# Substitutions in a minibinder against a putative gamma-glutamylcyclotransferase

The surface this binder covers is a mostly helical patch, mixing charged and nonpolar side chains, on a putative gamma-glutamylcyclotransferase from Batrachochytrium dendrobatidis. All structures and binding outcomes here are computer predictions, not measurements.

Target sequence: MQADLIKSSDNRATHLPVFAYGSLMADHVFDSVMISGLGNNYQRPRKTTGAILSGYQRFGVADQPYPAVVPATPNNTVQGVLWYIQSNSEIQLLDHFETDLYQRQVVSVNSMGESDTVQAYVYIWNRELSLLTGKEWNYEQFLAKEMKEWIKTQNGADGQPLTTQG

Starting binder, 88 residues: SPGETPEEAREREFLRQLLEKLLARTRREAEEEGFSESLRRMIAVLEQMLERPDSYDIEEIVAMLSAAGYSETLAEVMEDLFDVALNQ

Here is the predicted structure of the unmutated complex.
């Protein structure tokens, strides 16, 4: 079943990469989501850094460790990564992880310093704007807090992947 | 140290072990690839931090490694530290 599903998605070639701008930029977060549904057969897809999404702003979500993007002016940009997923199962796992707090849409992204664009899926905020902080979200601070939280729980959770909902 | 909670002691020990693993990996890279000025500088910074391992929090460690040329961004430094931490 799982192997057939992967081959079937390749035969249709309709899947787009995913532009990640928040917690899913981290390998351990992305892996945790994929392993939860794909298990021992999971192989991490190709990741490219330095992807740029124009026309959006990224804010923190109030009282949460993860961010959201909302439409903004063309001069606003969000830097992120592209995950070159290859199956419908992967996008279904991401949809489940993001929940209805976000809506998946298709956007154009480009590499830093290049004019070529790539069509990609992105998860855009799907709730009230008042739930956002209005402050730019900082990825390094997210990672530092994640590491501190992992250390705090390691006695009861040795070998557990670090996870957050974005 | 006196007044340290068990949680603080675990964090300190974890960061020490993380730095030791990173130093060992960096030394192996230098032996296999050849010593560059950036690798020599990285090793020196890691050794400096290990002389006083309770003096730095994770954000300070990341900033010092980035300034020493470990990688081009703070996020890349932090992601690699996660990789070291999770892969034993």
């Amino acid at each position: 079943m799982q192997a057939d599903l992967i081959k079937s998605s390749d035969n249709r070639a309709t899947h787009l990469p995913v532009f990640a701008y928040g917690s899913l930029m981290a390998d351990h977060v992305f892996d945790s989501v994929m392993i939860s549904g794909l298990g021992n057969n999971y192989q991490r897809p190709r990741k490219t850094t330095g992807a740029i999404l124009s026309g959006y702003q990224r804010f923190g979500v109030a009282d949460q460790p993860y961010p959201a993007v909302v439409p903004a002016t063309p001069n606003n940009t969000v830097q992120g990564v592209l995950w070159y997923i290859q199956s419908n199962s992967e996008i279904q796992l991401l949809d489940h992880f993001e929940t209805d707090l976000y809506q998946r849409q298709v956007v154009s992204v480009n590499s830093m310093g290049e004019s070529d664009t790539v069509q990609a899926y992105v998860y855009i905020w799907n709730r009230e704007l008042s739930l956002l902080t209005g402050k730019e979200w900082n990825y390094e601070q997210f990672l530092a807090k994640e590491m501190k939280e992992w250390i705090k729980t390691q006695n009861g959770a040795d070998g557990q992947p670090l996870t957050t909902q974005g | 140290s006196p007044g340290e909670t068990p949680e603080e002691a675990r964090e300190r020990e974890f960061l020490r072990q993380l730095l030791e693993k990173l130093l060992a990996r960096t030394r192996r890279e230098a032996e296999e690839e050849g010593f560059s000025e950036s690798l020599r500088r990285m090793i020196a910074v890691l050794e400096q931090m290990l002389e006083r391992p309770d003096s730095y929090d994770i954000e300070e460690i990341v900033a010092m490694l980035s300034a020493a040329g470990y990688s081009e961004t703070l996020a890349e430094v932090m992601e690699d530290l996660f990789d070291v931490a999770l892969n034993q």

Substitutions always belong to the binder. Each variant is made from, and compared with, the reference, meaning the best design so far. The first reference is the starting binder, which the model cannot place on the target with confidence.

## L86G

What happens when L86, near the end of binder helix 4, becomes glycine?

Result: L86G is strongly favored by the calculation and becomes the reference. G86 makes no consistent contact with the target, and the starting design offers no reliable pose for comparison, so contacts do not explain the gain.

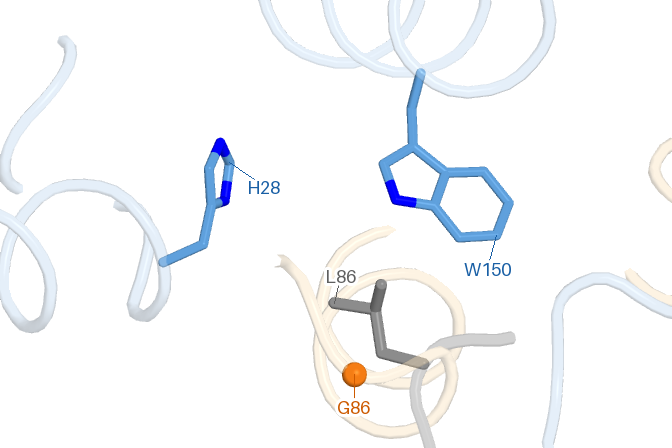
L86G near target H28 and W150, with the old side chain gray, the new one orange and target residues blue. In every panel, a dashed line is a polar contact in that particular model; a bond that most other predictions lack is treated as absent in the text.

## R10F, E11D and E59Q

How does the binder fare with R10F and E11D in helix 1 and E59Q in helix 3?

Result: The set is predicted to be strongly deleterious and is dropped. In the reference, binder R10 forms a salt bridge with target D158 and a hydrogen bond to the backbone of I151, while binder E59 pairs with target K148. Losing these charges may be why the variant has no dependable pose.

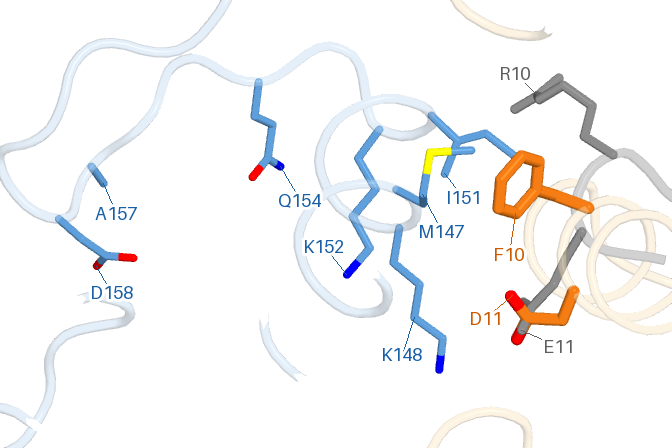
R10F and E11D beside target K148, I151 and D158.

## I58P and A85N

What comes of I58P in helix 3 together with A85N in helix 4?

Result: The calculation strongly disfavors the pair, and the reference stands. Binder I58 rests against target A144 and K148, whereas proline touches only M147, and the salt bridge from neighboring binder E59 disappears. Proline may distort the start of the helix. N85 gains a hydrogen bond to the backbone of target L162, evidently too little to compensate.

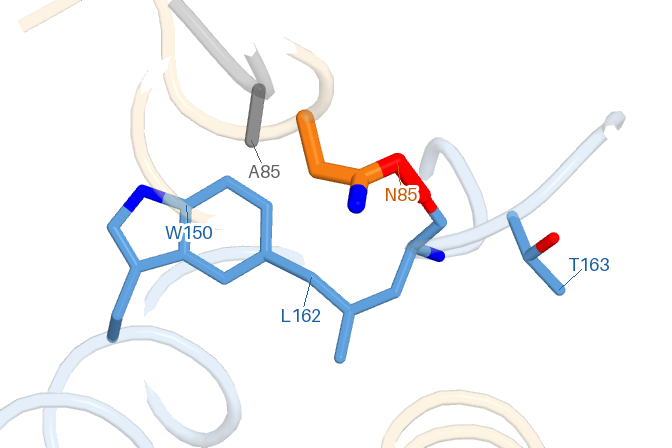
A85N with target W150, L162 and T163.

## F14M and A44E

What do F14M in helix 1 and A44E in helix 2 bring?

Result: They are predicted to be beneficial, and both are carried forward. Binder M14 keeps the phenylalanine's contacts with target M147 and I151 and trades L162 for W150. Binder I58 and M78 also gain contacts. Position 44 stays off the interface, so flexible methionine is the likelier contributor, though it is not tested alone.

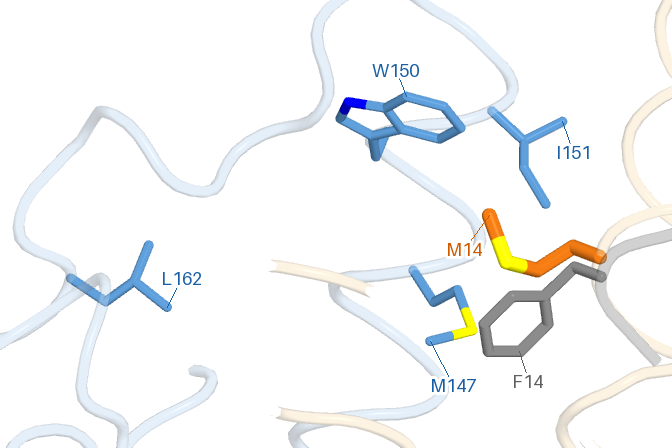
F14M among target M147, W150, I151 and L162.

## R10T, E11A and A85L

What if helix 1 takes R10T and E11A while helix 4 takes A85L?

Result: This variant is heavily disfavored by the calculation and set aside. Its pose becomes uncertain. Shorter side chains may forfeit the hold of binder R10 and E11 on target I151, or leucine may crowd target W150 where A85 sits.

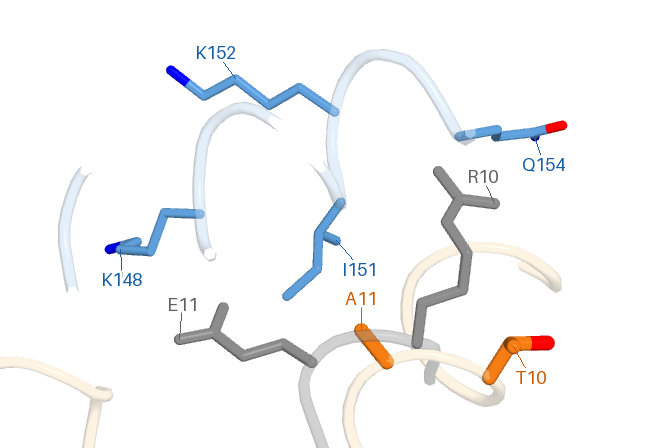
R10T and E11A near target I151 and Q154, with the variant laid onto the earlier design's pose.

## I58L, A68K and G86L

How do I58L and A68K in helix 3 combine with G86L, which restores the original leucine?

Result: The combination is favored by the calculation and becomes the reference. Binder L58 adds target K148 to its contacts with A144 and M147, while K68 stays clear of the target. L86 lies against target H28 and W150, which glycine cannot reach. Extra nonpolar contact plausibly helps, and the earlier benefit of removing L86 apparently depends on context.

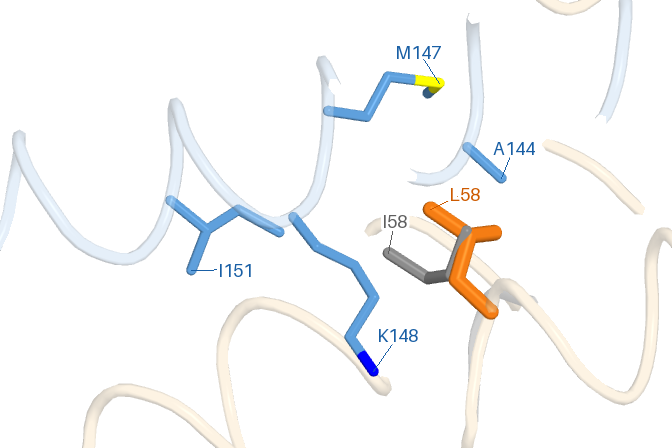
I58L beside target A144, M147 and K148.

## M42K and R52M

What is the effect of M42K in helix 2 and R52M in a loop?

Result: The pair is predicted to be beneficial and is kept. Neither position holds a contact with the target before or after, so the effect is presumably indirect. Helix 1 rearranges its contacts: binder E7 gains a backbone hydrogen bond to target N155, M14 reaches Q154 and L15 meets I151, while some contacts of E7, R10 and E11 lapse.

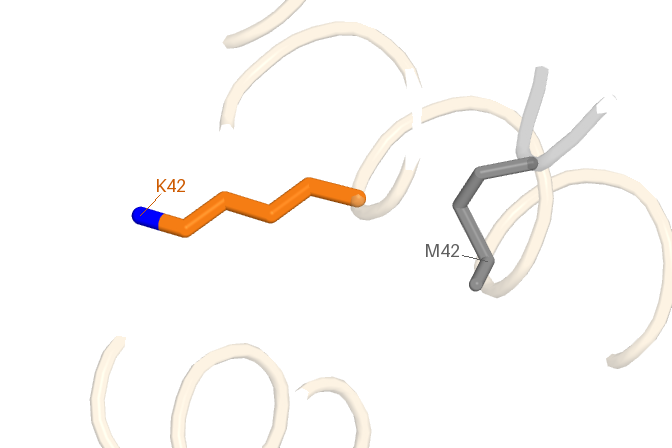
M42K, with the old binder laid onto the new pose and no target residue close enough to draw.

## R10S, F82N and L86F

What follows from R10S in helix 1 with F82N and L86F in helix 4?

Result: The calculation disfavors them, so none is retained. Binder F82 nestles among target H28, L143, E146 and M147, which the smaller, polar asparagine only grazes. That seems the likeliest cost, since F86 keeps the leucine's partners and R10 has just a faint contact to lose.

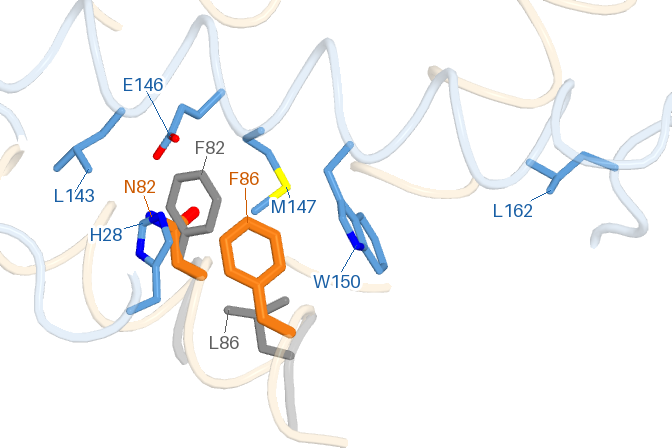
F82N and L86F with target H28, L143, M147 and W150.

## E11K, L18R and E79Y

How does the design respond to E11K and L18R in helix 1 plus E79Y in helix 4?

Result: A strongly deleterious effect is predicted, and the reference is unchanged. Binder E79 forms a salt bridge with target K47 and a hydrogen bond with Y139; tyrosine gives up both and turns to D27. Binder R18 leaves target I151 for W150, while K11 adds contacts with K152 and N155. New positive charge near a lysine-rich target helix may add to the penalty.

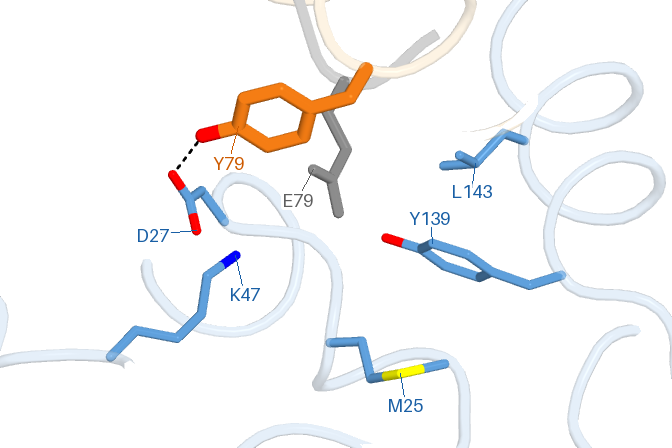
E79Y with target D27, K47 and Y139.

## M14V, E59Q and E79F

What happens with M14V, E59Q and E79F, spread over helices 1, 3 and 4?

Result: The variant is disfavored by the calculation and discarded. Binder Q59 keeps a hydrogen bond to target K148 but lacks the charge for a salt bridge. F79 abandons target K47 and Y139, and the shorter V14 no longer reaches Q154. The loss of both charge pairs is a plausible cause.

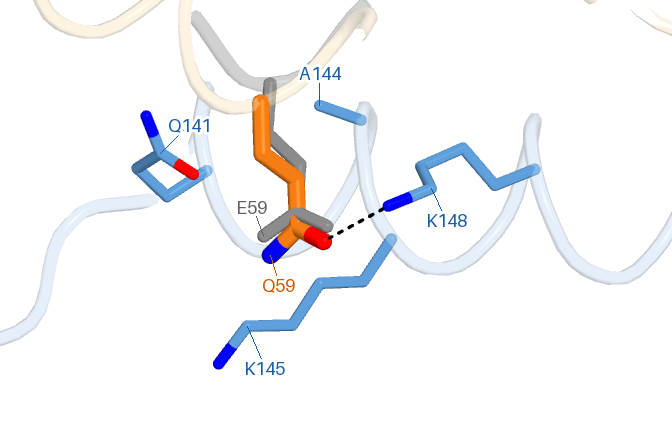
E59Q beside target Q141, K145 and K148.

## E11N and L58T

What do the small polar replacements E11N and L58T do?

Result: They are predicted to be neutral, and the reference stays. Binder N11 remains against target I151 and adds a hydrogen bond to N155. T58 still touches target A144 and M147 but loses K148. Gains and losses may cancel, or both may be minor.

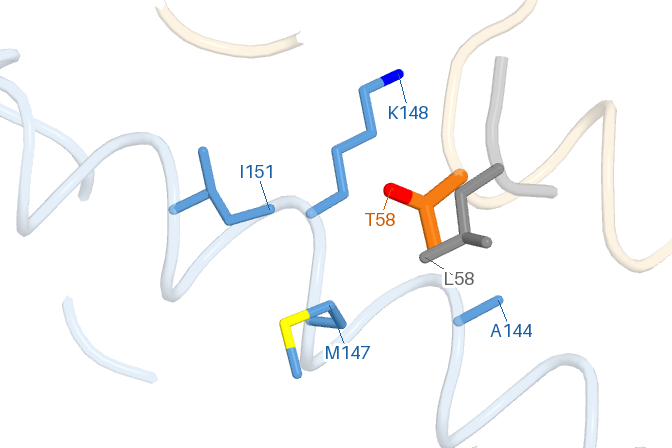
L58T with target A144, M147 and K148.

## M14F, A63R and S66T

What if M14F returns phenylalanine to helix 1, alongside A63R and S66T in helix 3?

Result: The calculation finds little difference, so these are not adopted. Binder F14 spreads onto target W150 and L162 through T164, yet the wider contact brings no net gain. T66 preserves serine's hydrogen bond to target E140, and position 63 still only brushes Q141.

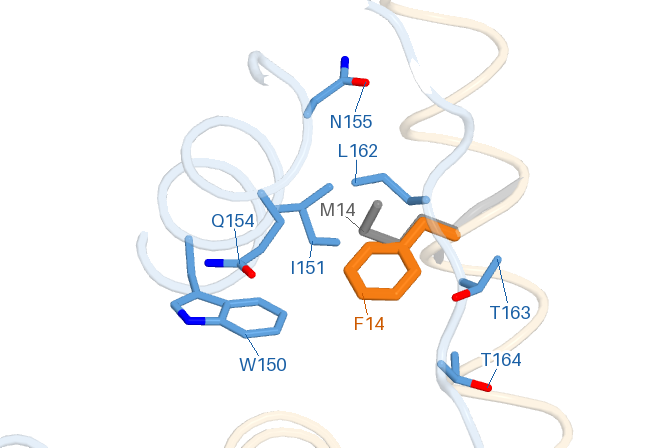
M14F with target W150, I151, Q154 and L162.

## L74K, A75S and E79Q

How does helix 4 take L74K, A75S and E79Q?

Result: The three together are predicted to be deleterious and are dropped. Binder Q79 hydrogen bonds to target K47 and Y139 but loses the salt bridge, while S75 stays against Y139. K74 gains a salt bridge to target E140, but binder S66 and S71 lose their hydrogen bonds to it, so the new pairing may come at the expense of existing ones.

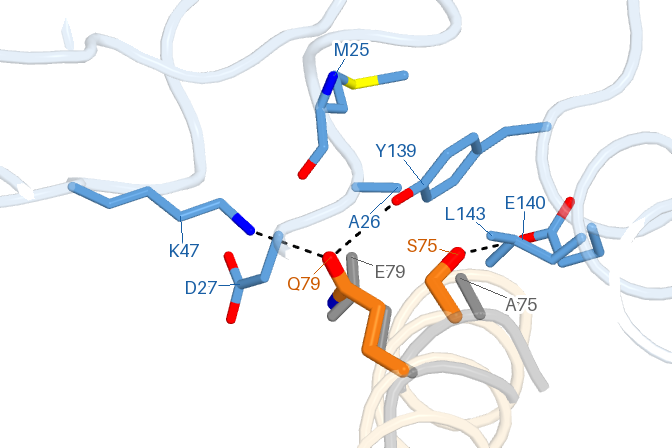
E79Q and A75S near target K47, Y139 and E140.

## E79D and A85E

What is the outcome of E79D paired with A85E?

Result: The calculation disfavors this variant, leaving the reference in place. Binder D79 keeps the charge and the hydrogen bond to target Y139, but seems too short to reach K47. E85 loses alanine's contact with target W150. Either loss could account for the decline.

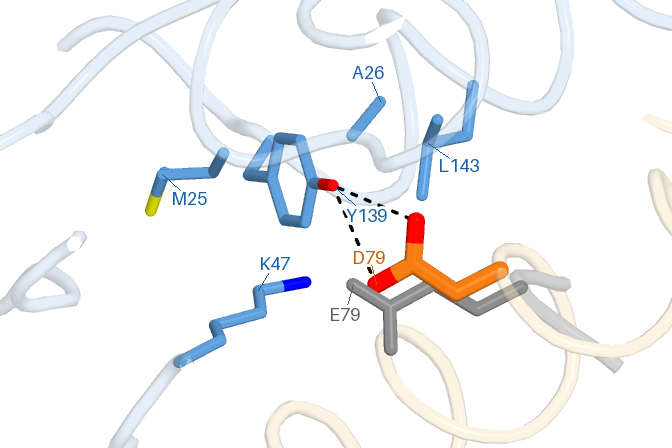
E79D with target K47 and Y139.

## M14K

What does M14K do on its own?

Result: It is predicted to be neutral and is not carried forward. Binder K14 still lies against target I151, probably through its hydrocarbon stem. The contact with target Q154 and the hydrogen bond from binder E7 to N155 both vanish, suggesting that neither is essential.

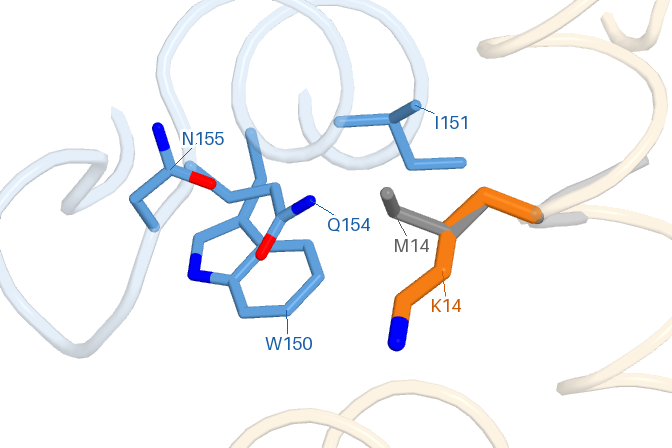
M14K beside target I151, Q154 and N155.

## D57E and S71Y

What about D57E, in the loop before helix 3, with S71Y in helix 4?

Result: Predicted binding is about the same, and the reference stands. Binder D57's salt bridge to target K148 and S71's hydrogen bond to E140 both fade to glancing contacts. They may be dispensable because binder E59 and S66 serve the same partners.

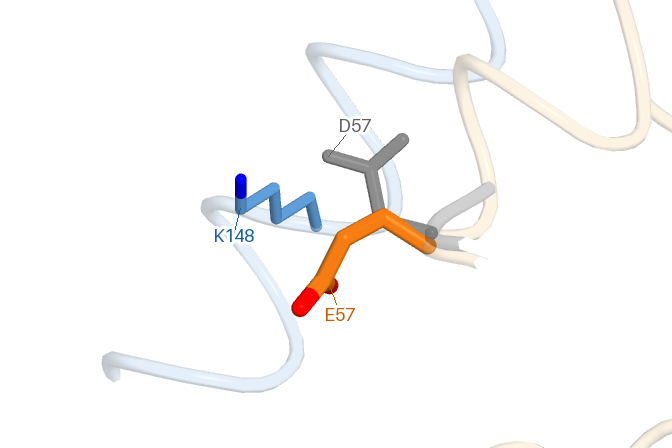
D57E next to target K148.

## M14L, S71E and M78R

How does M14L fare with S71E and M78R in helix 4?

Result: The set is strongly disfavored by the calculation and is discarded. No reliable pose emerges. Binder M78 lies on nonpolar target L143 and M147, a likely poor home for arginine, and E71 would bring a negative charge close to target E140.

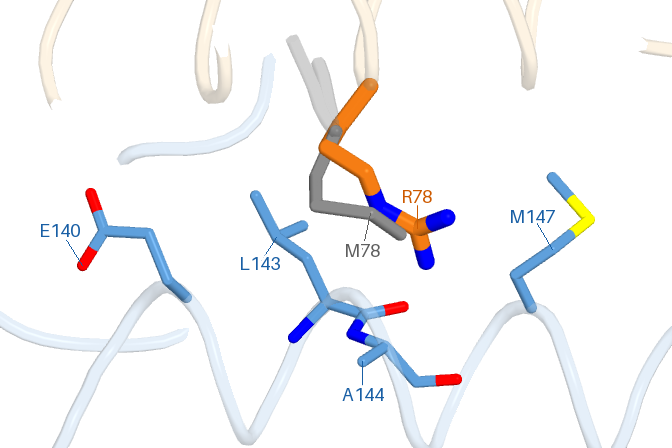
M78R near target E140, L143 and M147.

## M14L, S71Q and M78R

What if M14L and M78R come with S71Q instead?

Result: This too is predicted to be strongly deleterious and is dropped, so charge at position 71 cannot be the whole explanation. Binder R78 leaves target M147 and forms a salt bridge with E140, which Q71 no longer contacts. Binder D57 loses its salt bridge and E59 its backbone hydrogen bond. With L14 still on target I151, arginine is the main suspect, though it is never isolated.

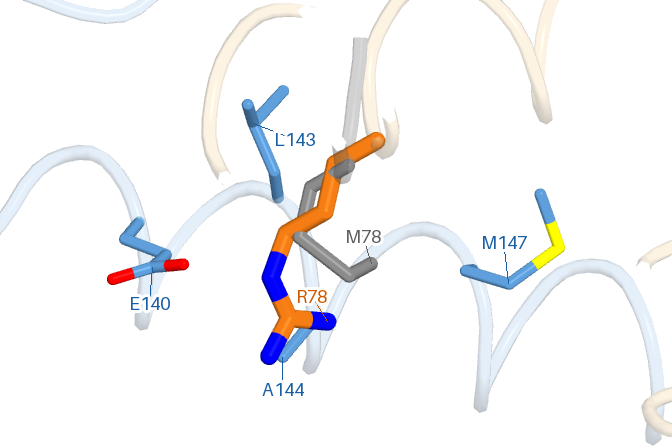
M78R with target E140, L143, A144 and M147.

## What this target wants

The best design carries F14M, M42K, A44E, R52M, I58L and A68K, with L86 restored. Its modelled interface is confident, and its predicted binding is far better than the starting binder's.

Final binder: SPGETPEEAREREMLRQLLEKLLARTRREAEEEGFSESLRRKIEVLEQMLEMPDSYDLEEIVAMLSAKGYSETLAEVMEDLFDVALNQ

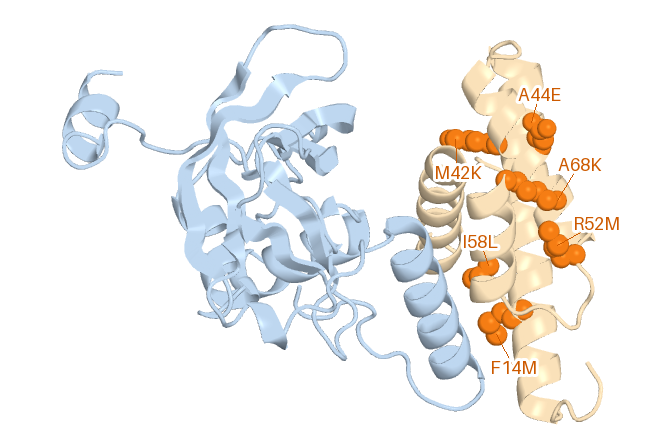
The final complex, with the target pale blue, the binder pale orange and side chains that differ from the start as orange spheres.

The predictions favor nonpolar side chains along the target's helical face: binder M78 on L143 and M147, aromatic F82 between those residues and H28, and A85 and L86 at W150. Binder L58 covers target A144 and M147, while L15 and L18 meet I151.

Around this core they favor glutamate at binder 79, with the charge and length to reach target K47, and at 59, facing K148. A hydroxyl at binder 66 suits target E140. Positions 11, 14, 57 and 71 accept some variation.

The calculations argue against proline at binder 58, arginine at 18 or 78, a small polar residue at 82, larger side chains at 85, and any tested replacement of E59 or E79. These lessons are inferred from combined substitutions, and in none of those variants does a new hydrogen bond or salt bridge make up for the interactions lost.